# Nanobody substitutions against a DUF600 domain-containing protein

The target is a DUF600 domain-containing protein from Gammaproteobacteria.

Target sequence: MVTKDLEIVKEIFSLIESGIVFGYDYFCYEVEVGEGYMESVLTVEKDGVEVTDADTDFNSAKLYRLIKELRAEGKARGEEWLSFAISYRREGEVKTKFNY

Starting nanobody, numbered sequentially rather than by an antibody scheme: EVQLVESGGGVVQPGGSLRLSCAASGFTVSDYIMYWYRQAAGIERELIASITFSGGISYADSVKGRFTISRDNSENTMYLQMNSLRAEDTGLYYCVKQSDLFVDERDDSNNLHWGQGTLVTVSS

All structures and changes in binding described here are predictions, not measurements.

## Ile33Leu + Ser54Thr + Val103Trp

With Ile33Leu + Ser54Thr + Val103Trp, computed binding falls far below that of the starting design. Originally, binder Ile33 rests on target Tyr88, binder Ser54 hydrogen-bonds to target Glu17, and binder Val103 pairs its backbone with target Val94 and Thr96. The mutant cannot be placed reliably, so crowding of that pairing by tryptophan is only a guess.

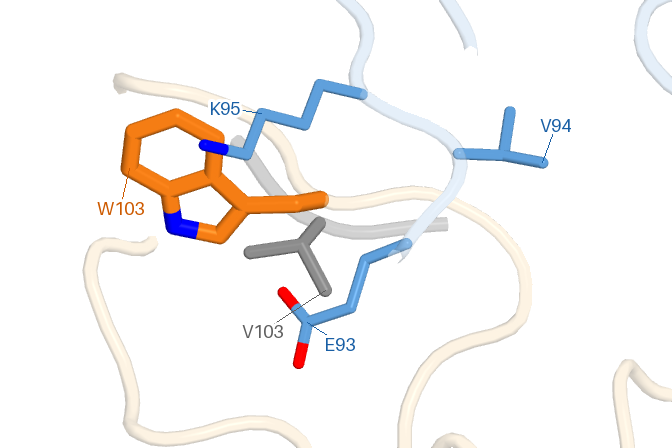
Val103Trp near target Glu93, Val94 and Lys95, with the old side chain gray, the new one orange and the target blue. Here and below, any dashes link polar atoms that lie close in one sampled model; a bond that most other predictions lack is treated as absent in the text.

## Ser54Ala + Asp100Ser + Arg106Asp

Ser54Ala + Asp100Ser + Arg106Asp makes the modelled interaction much stronger and becomes the running best. In CDR3, Arg106 had no stable partner, whereas Asp106 forms a salt bridge with target Lys97. Binder Ser100 grazes target Glu93, which the old aspartate may have repelled.

In CDR2, Ala54 gives up the hydrogen bond to target Glu17 but lies against target Phe13 as well as Ser14, and the backbone of binder Gly56 now bonds to that glutamate. Better charge matching is a plausible explanation, though the contributions cannot be separated.

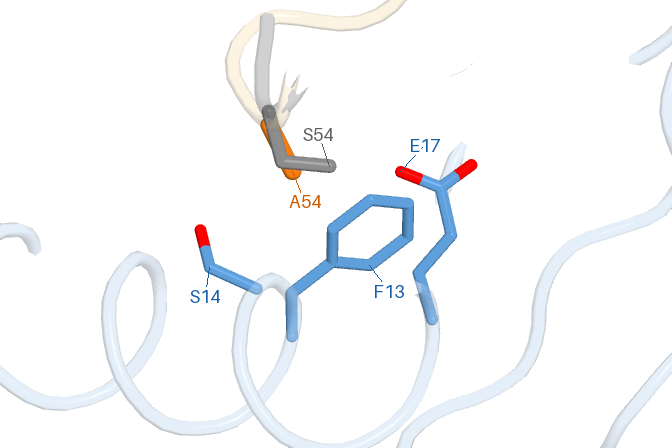
Ser54Ala beside target Phe13, Ser14 and Glu17.

## Phe53Ile + Ser109Asn

The modelled interface deteriorates sharply with Phe53Ile + Ser109Asn. Binder Ile53 still meets Lys10 and Phe13 on the target helix, and binder position 109 stays marginal to target Glu93. However, binder Ala54 loses target Phe13, and binder Gly56 loses its bond to target Glu17. A branched side chain may seat CDR2 less well than a flat ring.

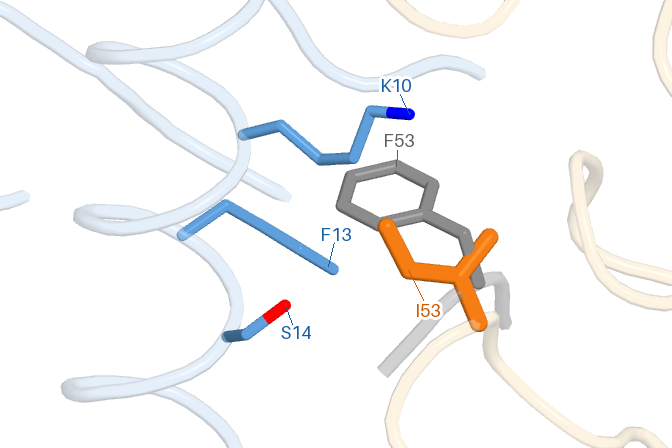
Phe53Ile with target Lys10, Phe13 and Ser14.

## Asp106Gln + Ser109Tyr

For Asp106Gln + Ser109Tyr, the predicted effect is strongly negative. Neutral Gln106 only brushes target Lys97, where aspartate made a salt bridge. Binder Tyr109 engages target Glu93 no more than serine did, so the missing charge pair is the likelier cause.

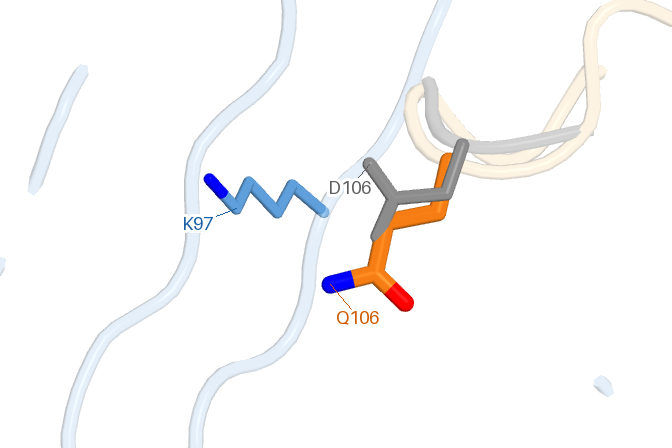
Asp106Gln and target Lys97.

## Ser100Thr + Asn110Asp

Computed binding goes down steeply with Ser100Thr + Asn110Asp. Both CDR3 positions lose their faint contact with target Glu93, and the bond from binder Gly56 to target Glu17 disappears. The new carboxylate may be unwelcome near target Glu93, but these modest changes do not fully explain so large a drop.

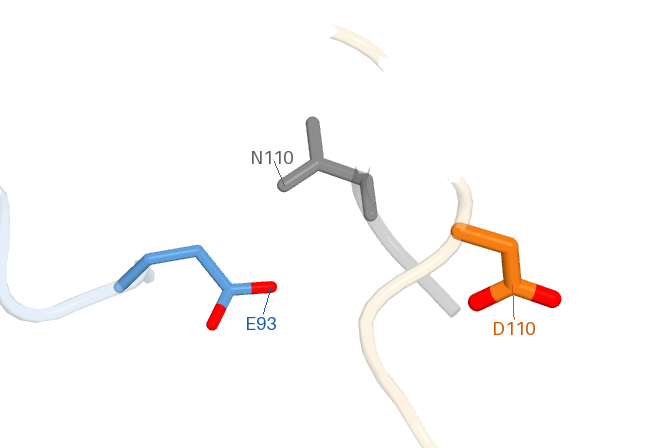
Asn110Asp and target Glu93.

## Ser50Asp + Gly56Glu + Ile57Leu

Ser50Asp + Gly56Glu + Ile57Leu leaves the modelled interaction much weaker. Binder Asp50 turns a glancing contact with target Arg90 into a salt bridge, while binder position 57 loses touch with that arginine. Binder Glu56 trades glycine's backbone hydrogen bond for packing against target Glu17 and Ser18, and binder Ala54 comes off target Phe13. Setting one glutamate against another may cost more than the bridge returns.

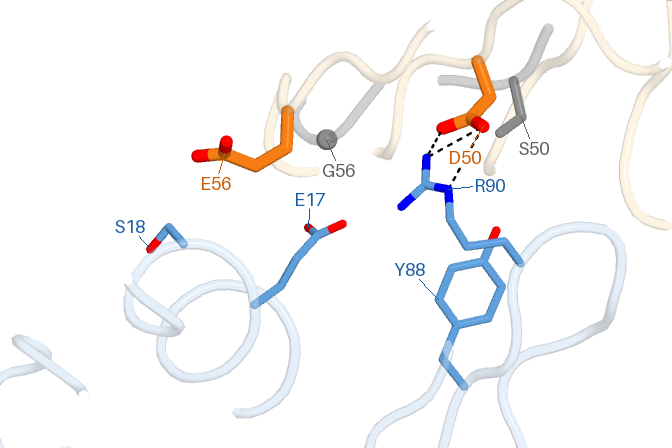
Gly56Glu + Ser50Asp among target Glu17, Ser18, Tyr88 and Arg90.

## Asp31Thr + Phe53Ala + Glu105Leu

Asp31Thr + Phe53Ala + Glu105Leu has a large negative predicted effect. In the running best, Asp31 of CDR1 forms a salt bridge with target Lys10, binder Phe53 covers target Lys10 and Phe13, and binder Glu105 lies along target Lys97 while pairing backbones with target Thr96. The mutant yields no trustworthy complex, perhaps because it removes both the ring and the acids beside those lysines.

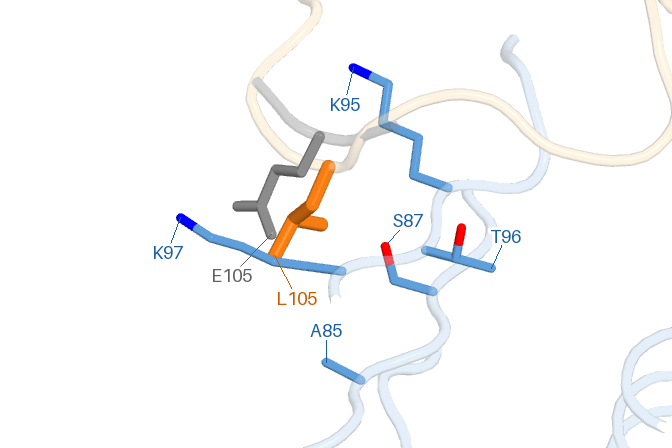
Glu105Leu with target Lys95, Thr96 and Lys97.

## Tyr35Phe + Leu101Thr + Asn111His

With Tyr35Phe + Leu101Thr + Asn111His, the modelled interface deteriorates badly. Lacking the hydroxyl, binder Phe35 cannot hydrogen-bond to the backbone of target Gly92. Binder Thr101 still meets target Lys10, though with less nonpolar surface than leucine, and binder position 111 remains peripheral. Some packing is gained elsewhere, but CDR2 loses contacts with target Glu17 and Arg90. The missing hydroxyl is a reasonable suspect, although it is not tested alone.

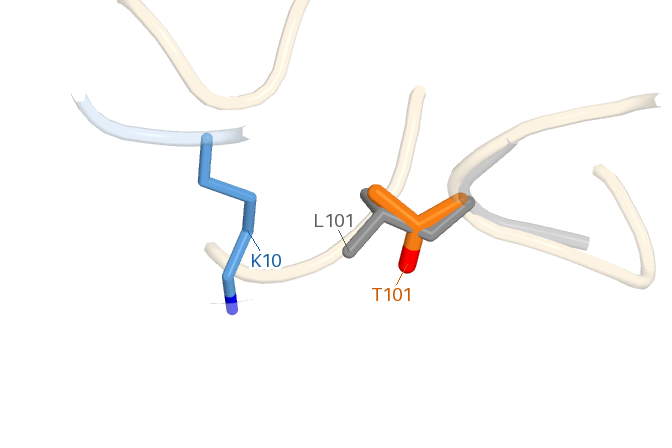
Leu101Thr beside target Lys10.

## Ser100Asn + Val103Phe + Asp106Gln

Ser100Asn + Val103Phe + Asp106Gln sends computed binding far down. Binder Val103 lay against target Glu93 and paired with the backbone of target Val94 and Thr96; phenylalanine keeps only a backbone bond to Thr96. Binder Gln106 loses the bridge to target Lys97, and binder Asn100 has no lasting contact. CDR3 appears to loosen along the target strand, and CDR2 also sheds contacts with the helix.

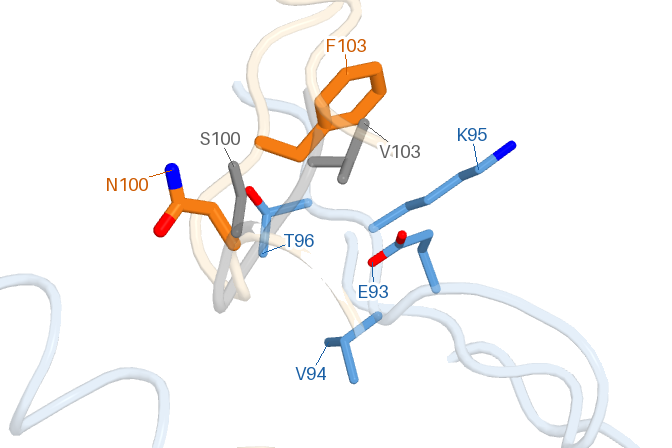
Val103Phe + Ser100Asn along target Glu93 to Thr96.

## Gly56Val + Ser58Phe

The modelled interface improves with Gly56Val + Ser58Phe, and this mutant becomes the running best. Binder Val56 exchanges the backbone bond to target Glu17 for packing against Glu17 and Ser18, much as glutamate did, but without the charge. Binder Phe58 keeps serine's contact with target Arg90, and an aromatic face is generally a good partner for arginine. Elsewhere, binder Phe102 gains target Ile86, while binder Ala54 loses target Phe13. Neither that lost contact nor the Gly56 bond therefore seems essential.

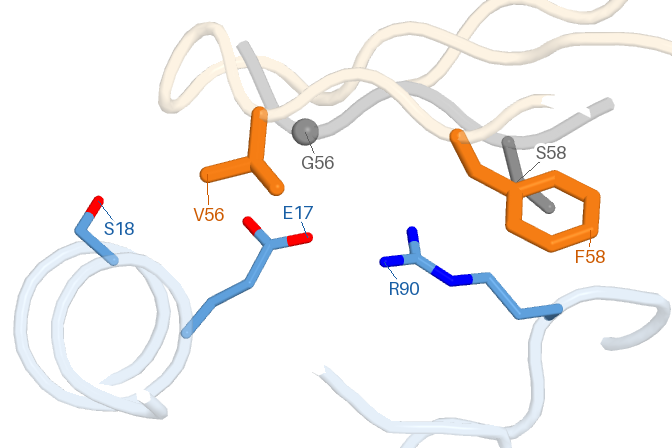
Gly56Val + Ser58Phe with target Glu17, Ser18 and Arg90.

## Phe53Met + Val56Gln

Against the updated running best, Phe53Met + Val56Gln makes the modelled interaction far weaker. Binder Met53 retains target Lys10 and Phe13, and binder Gln56 retains target Glu17 and Ser18, but the backbone of binder Asp31 loses its bond to target Lys10. The contacts explain little here; flexible side chains may simply fit the helix less snugly.

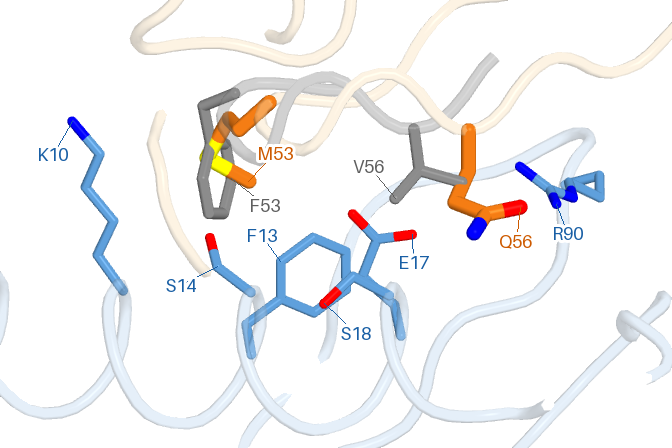
Val56Gln + Phe53Met near target Lys10, Phe13, Glu17 and Ser18.

## Ile33Phe + Phe53Trp + Asn110Trp

The predicted effect of Ile33Phe + Phe53Trp + Asn110Trp is heavily negative. Binder Ile33 was already against target Tyr88, and binder Phe53 against target Lys10 and Phe13, while binder Asn110 skimmed target Glu93. Enlarging them all may overfill the interface, but there is no dependable model of the complex in which to check.

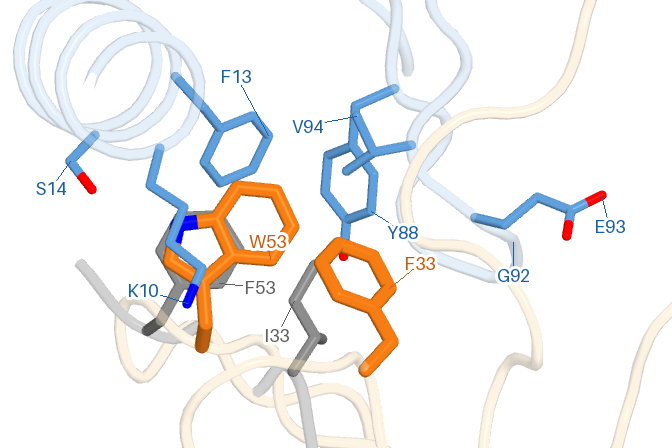
Phe53Trp + Ile33Phe with target Lys10, Phe13 and Tyr88.

## Phe53Leu + Asp107Gly

Computed binding drops a long way with Phe53Leu + Asp107Gly. Binder Leu53 keeps the ring's partners, and binder Gly107, like the aspartate, hardly reaches target Lys95. Despite gains elsewhere, hydrogen bonds go missing from the binder Asp31 backbone to target Lys10 and from binder Ser99 to target Glu93. An aliphatic side chain again seems a poor stand-in for phenylalanine, although glycine could also make CDR3 too mobile.

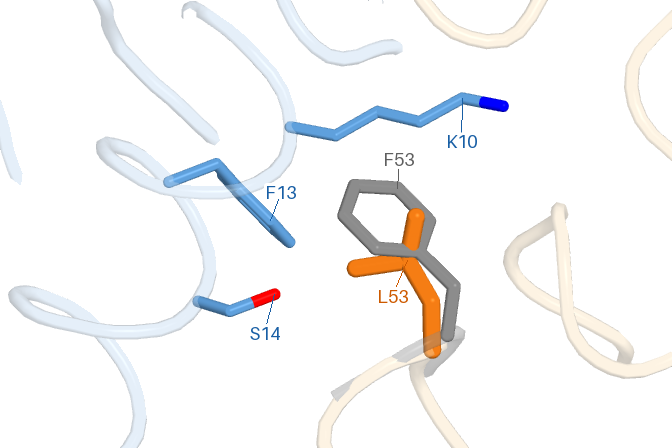
Phe53Leu beside target Lys10, Phe13 and Ser14.

## Asp31Trp + Phe102Glu

Under Asp31Trp + Phe102Glu, the modelled interface deteriorates severely. Binder Phe102 was lodged between the target's helix and strands, among Met1, Leu6, Val9, Lys10, Ile86, Val94 and Thr96. Glutamate, presumably ill suited to that largely nonpolar site, contacts target Phe98 instead. Binder Trp31 abandons target Lys10 for target Thr3, Leu6 and Glu7. The nanobody shifts, separating its Ile33 from target Tyr88 and its Thr52 from target Glu17.

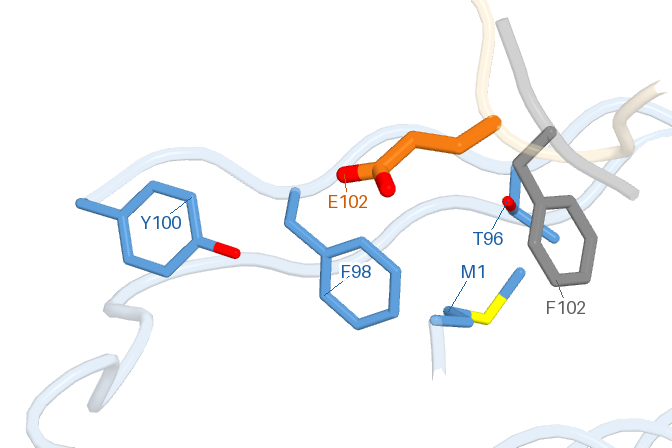
Phe102Glu with target Met1, Thr96, Phe98 and Tyr100, the old binder superposed on the new pose.

## Phe102Met + Asp104Asn + Glu105Gln

The modelled interaction gets much weaker with Phe102Met + Asp104Asn + Glu105Gln. Binder Met102 keeps target Leu6 and Val9 but exchanges the ring's other partners for target Asp5 and Phe98. Binder Asn104 bonds to the backbone of target Phe98, where aspartate was barely engaged, and binder Gln105 moves its packing from target Lys97 to Lys95. These contacts belong to a displaced nanobody, suggesting that hydrophobicity alone at position 102 may not hold the original orientation.

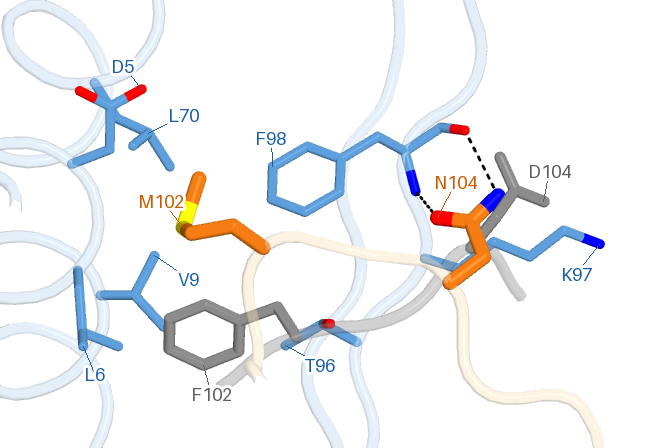
Phe102Met + Asp104Asn with target Leu6, Val9, Lys97 and Phe98, the old binder superposed on the new pose.

## Phe58Arg + Asp108Ser

Phe58Arg + Asp108Ser brings computed binding down sharply. Binder Arg58 gains a hydrogen bond to the backbone of target Tyr24, but puts a positive charge beside target Arg90, where the ring sat. Binder Leu101 also loses target Lys10. Since binder position 108 has no persistent contact in either form, repulsion between the arginines is the simplest reading.

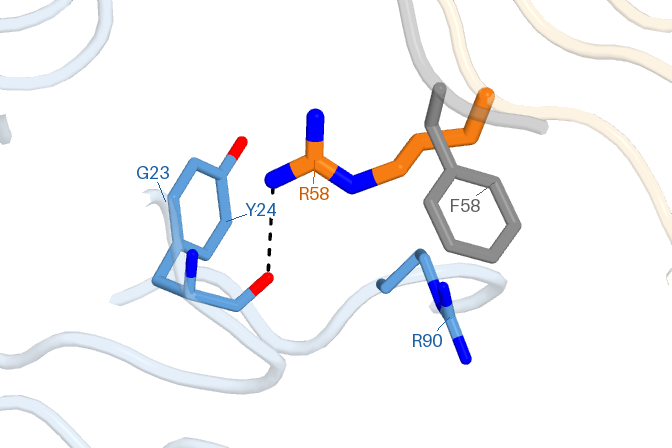
Phe58Arg among target Gly23, Tyr24 and Arg90.

## Ser54Ala + Gly56Val + Ser58Phe + Asp100Ser + Arg106Asp

The best design overall carries these five substitutions, with a confidently modelled interface and computed binding far above the start.

Final sequence: EVQLVESGGGVVQPGGSLRLSCAASGFTVSDYIMYWYRQAAGIERELIASITFAGVIFYADSVKGRFTISRDNSENTMYLQMNSLRAEDTGLYYCVKQSSLFVDEDDDSNNLHWGQGTLVTVSS

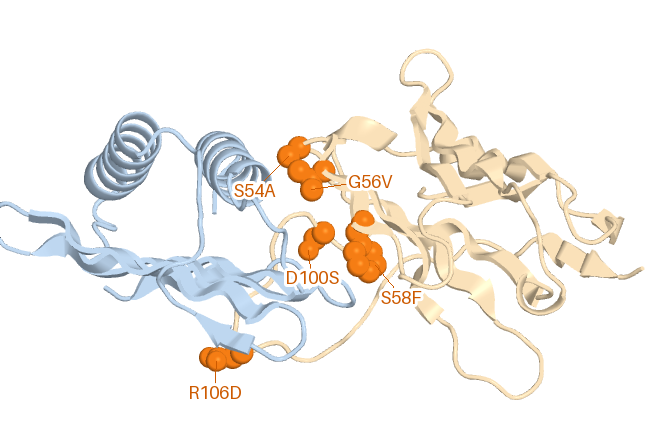
The final complex, with the target pale blue, the binder pale orange and the side chains that differ from the start as orange spheres.

## What this target wants from a binder

Every mutant combines substitutions, so preferences at single positions are inferences. In CDR3, the predictions favor Phe102 between the target's helix and strands, followed by a compact Val103 and by Glu105, whose backbones pair with the target's around Val94 and Thr96. They also favor an acid at binder position 106, toward target Lys97, and a small neutral serine at 100.

In CDR2, they favor phenylalanine at 53 against target Lys10 and Phe13, Thr52 bonded to target Glu17, small nonpolar residues at 54 and 56, and an aromatic ring at 58 against target Arg90. The favored CDR1 keeps Asp31, Ile33 and the Tyr35 hydroxyl for target Lys10, Tyr88 and Gly92, respectively.

The predictions disfavor added acids near target Glu17 or Glu93, a positive charge near target Arg90, bulky rings at binder positions 33 and 103, and every replacement tried for binder Phe53 or Phe102.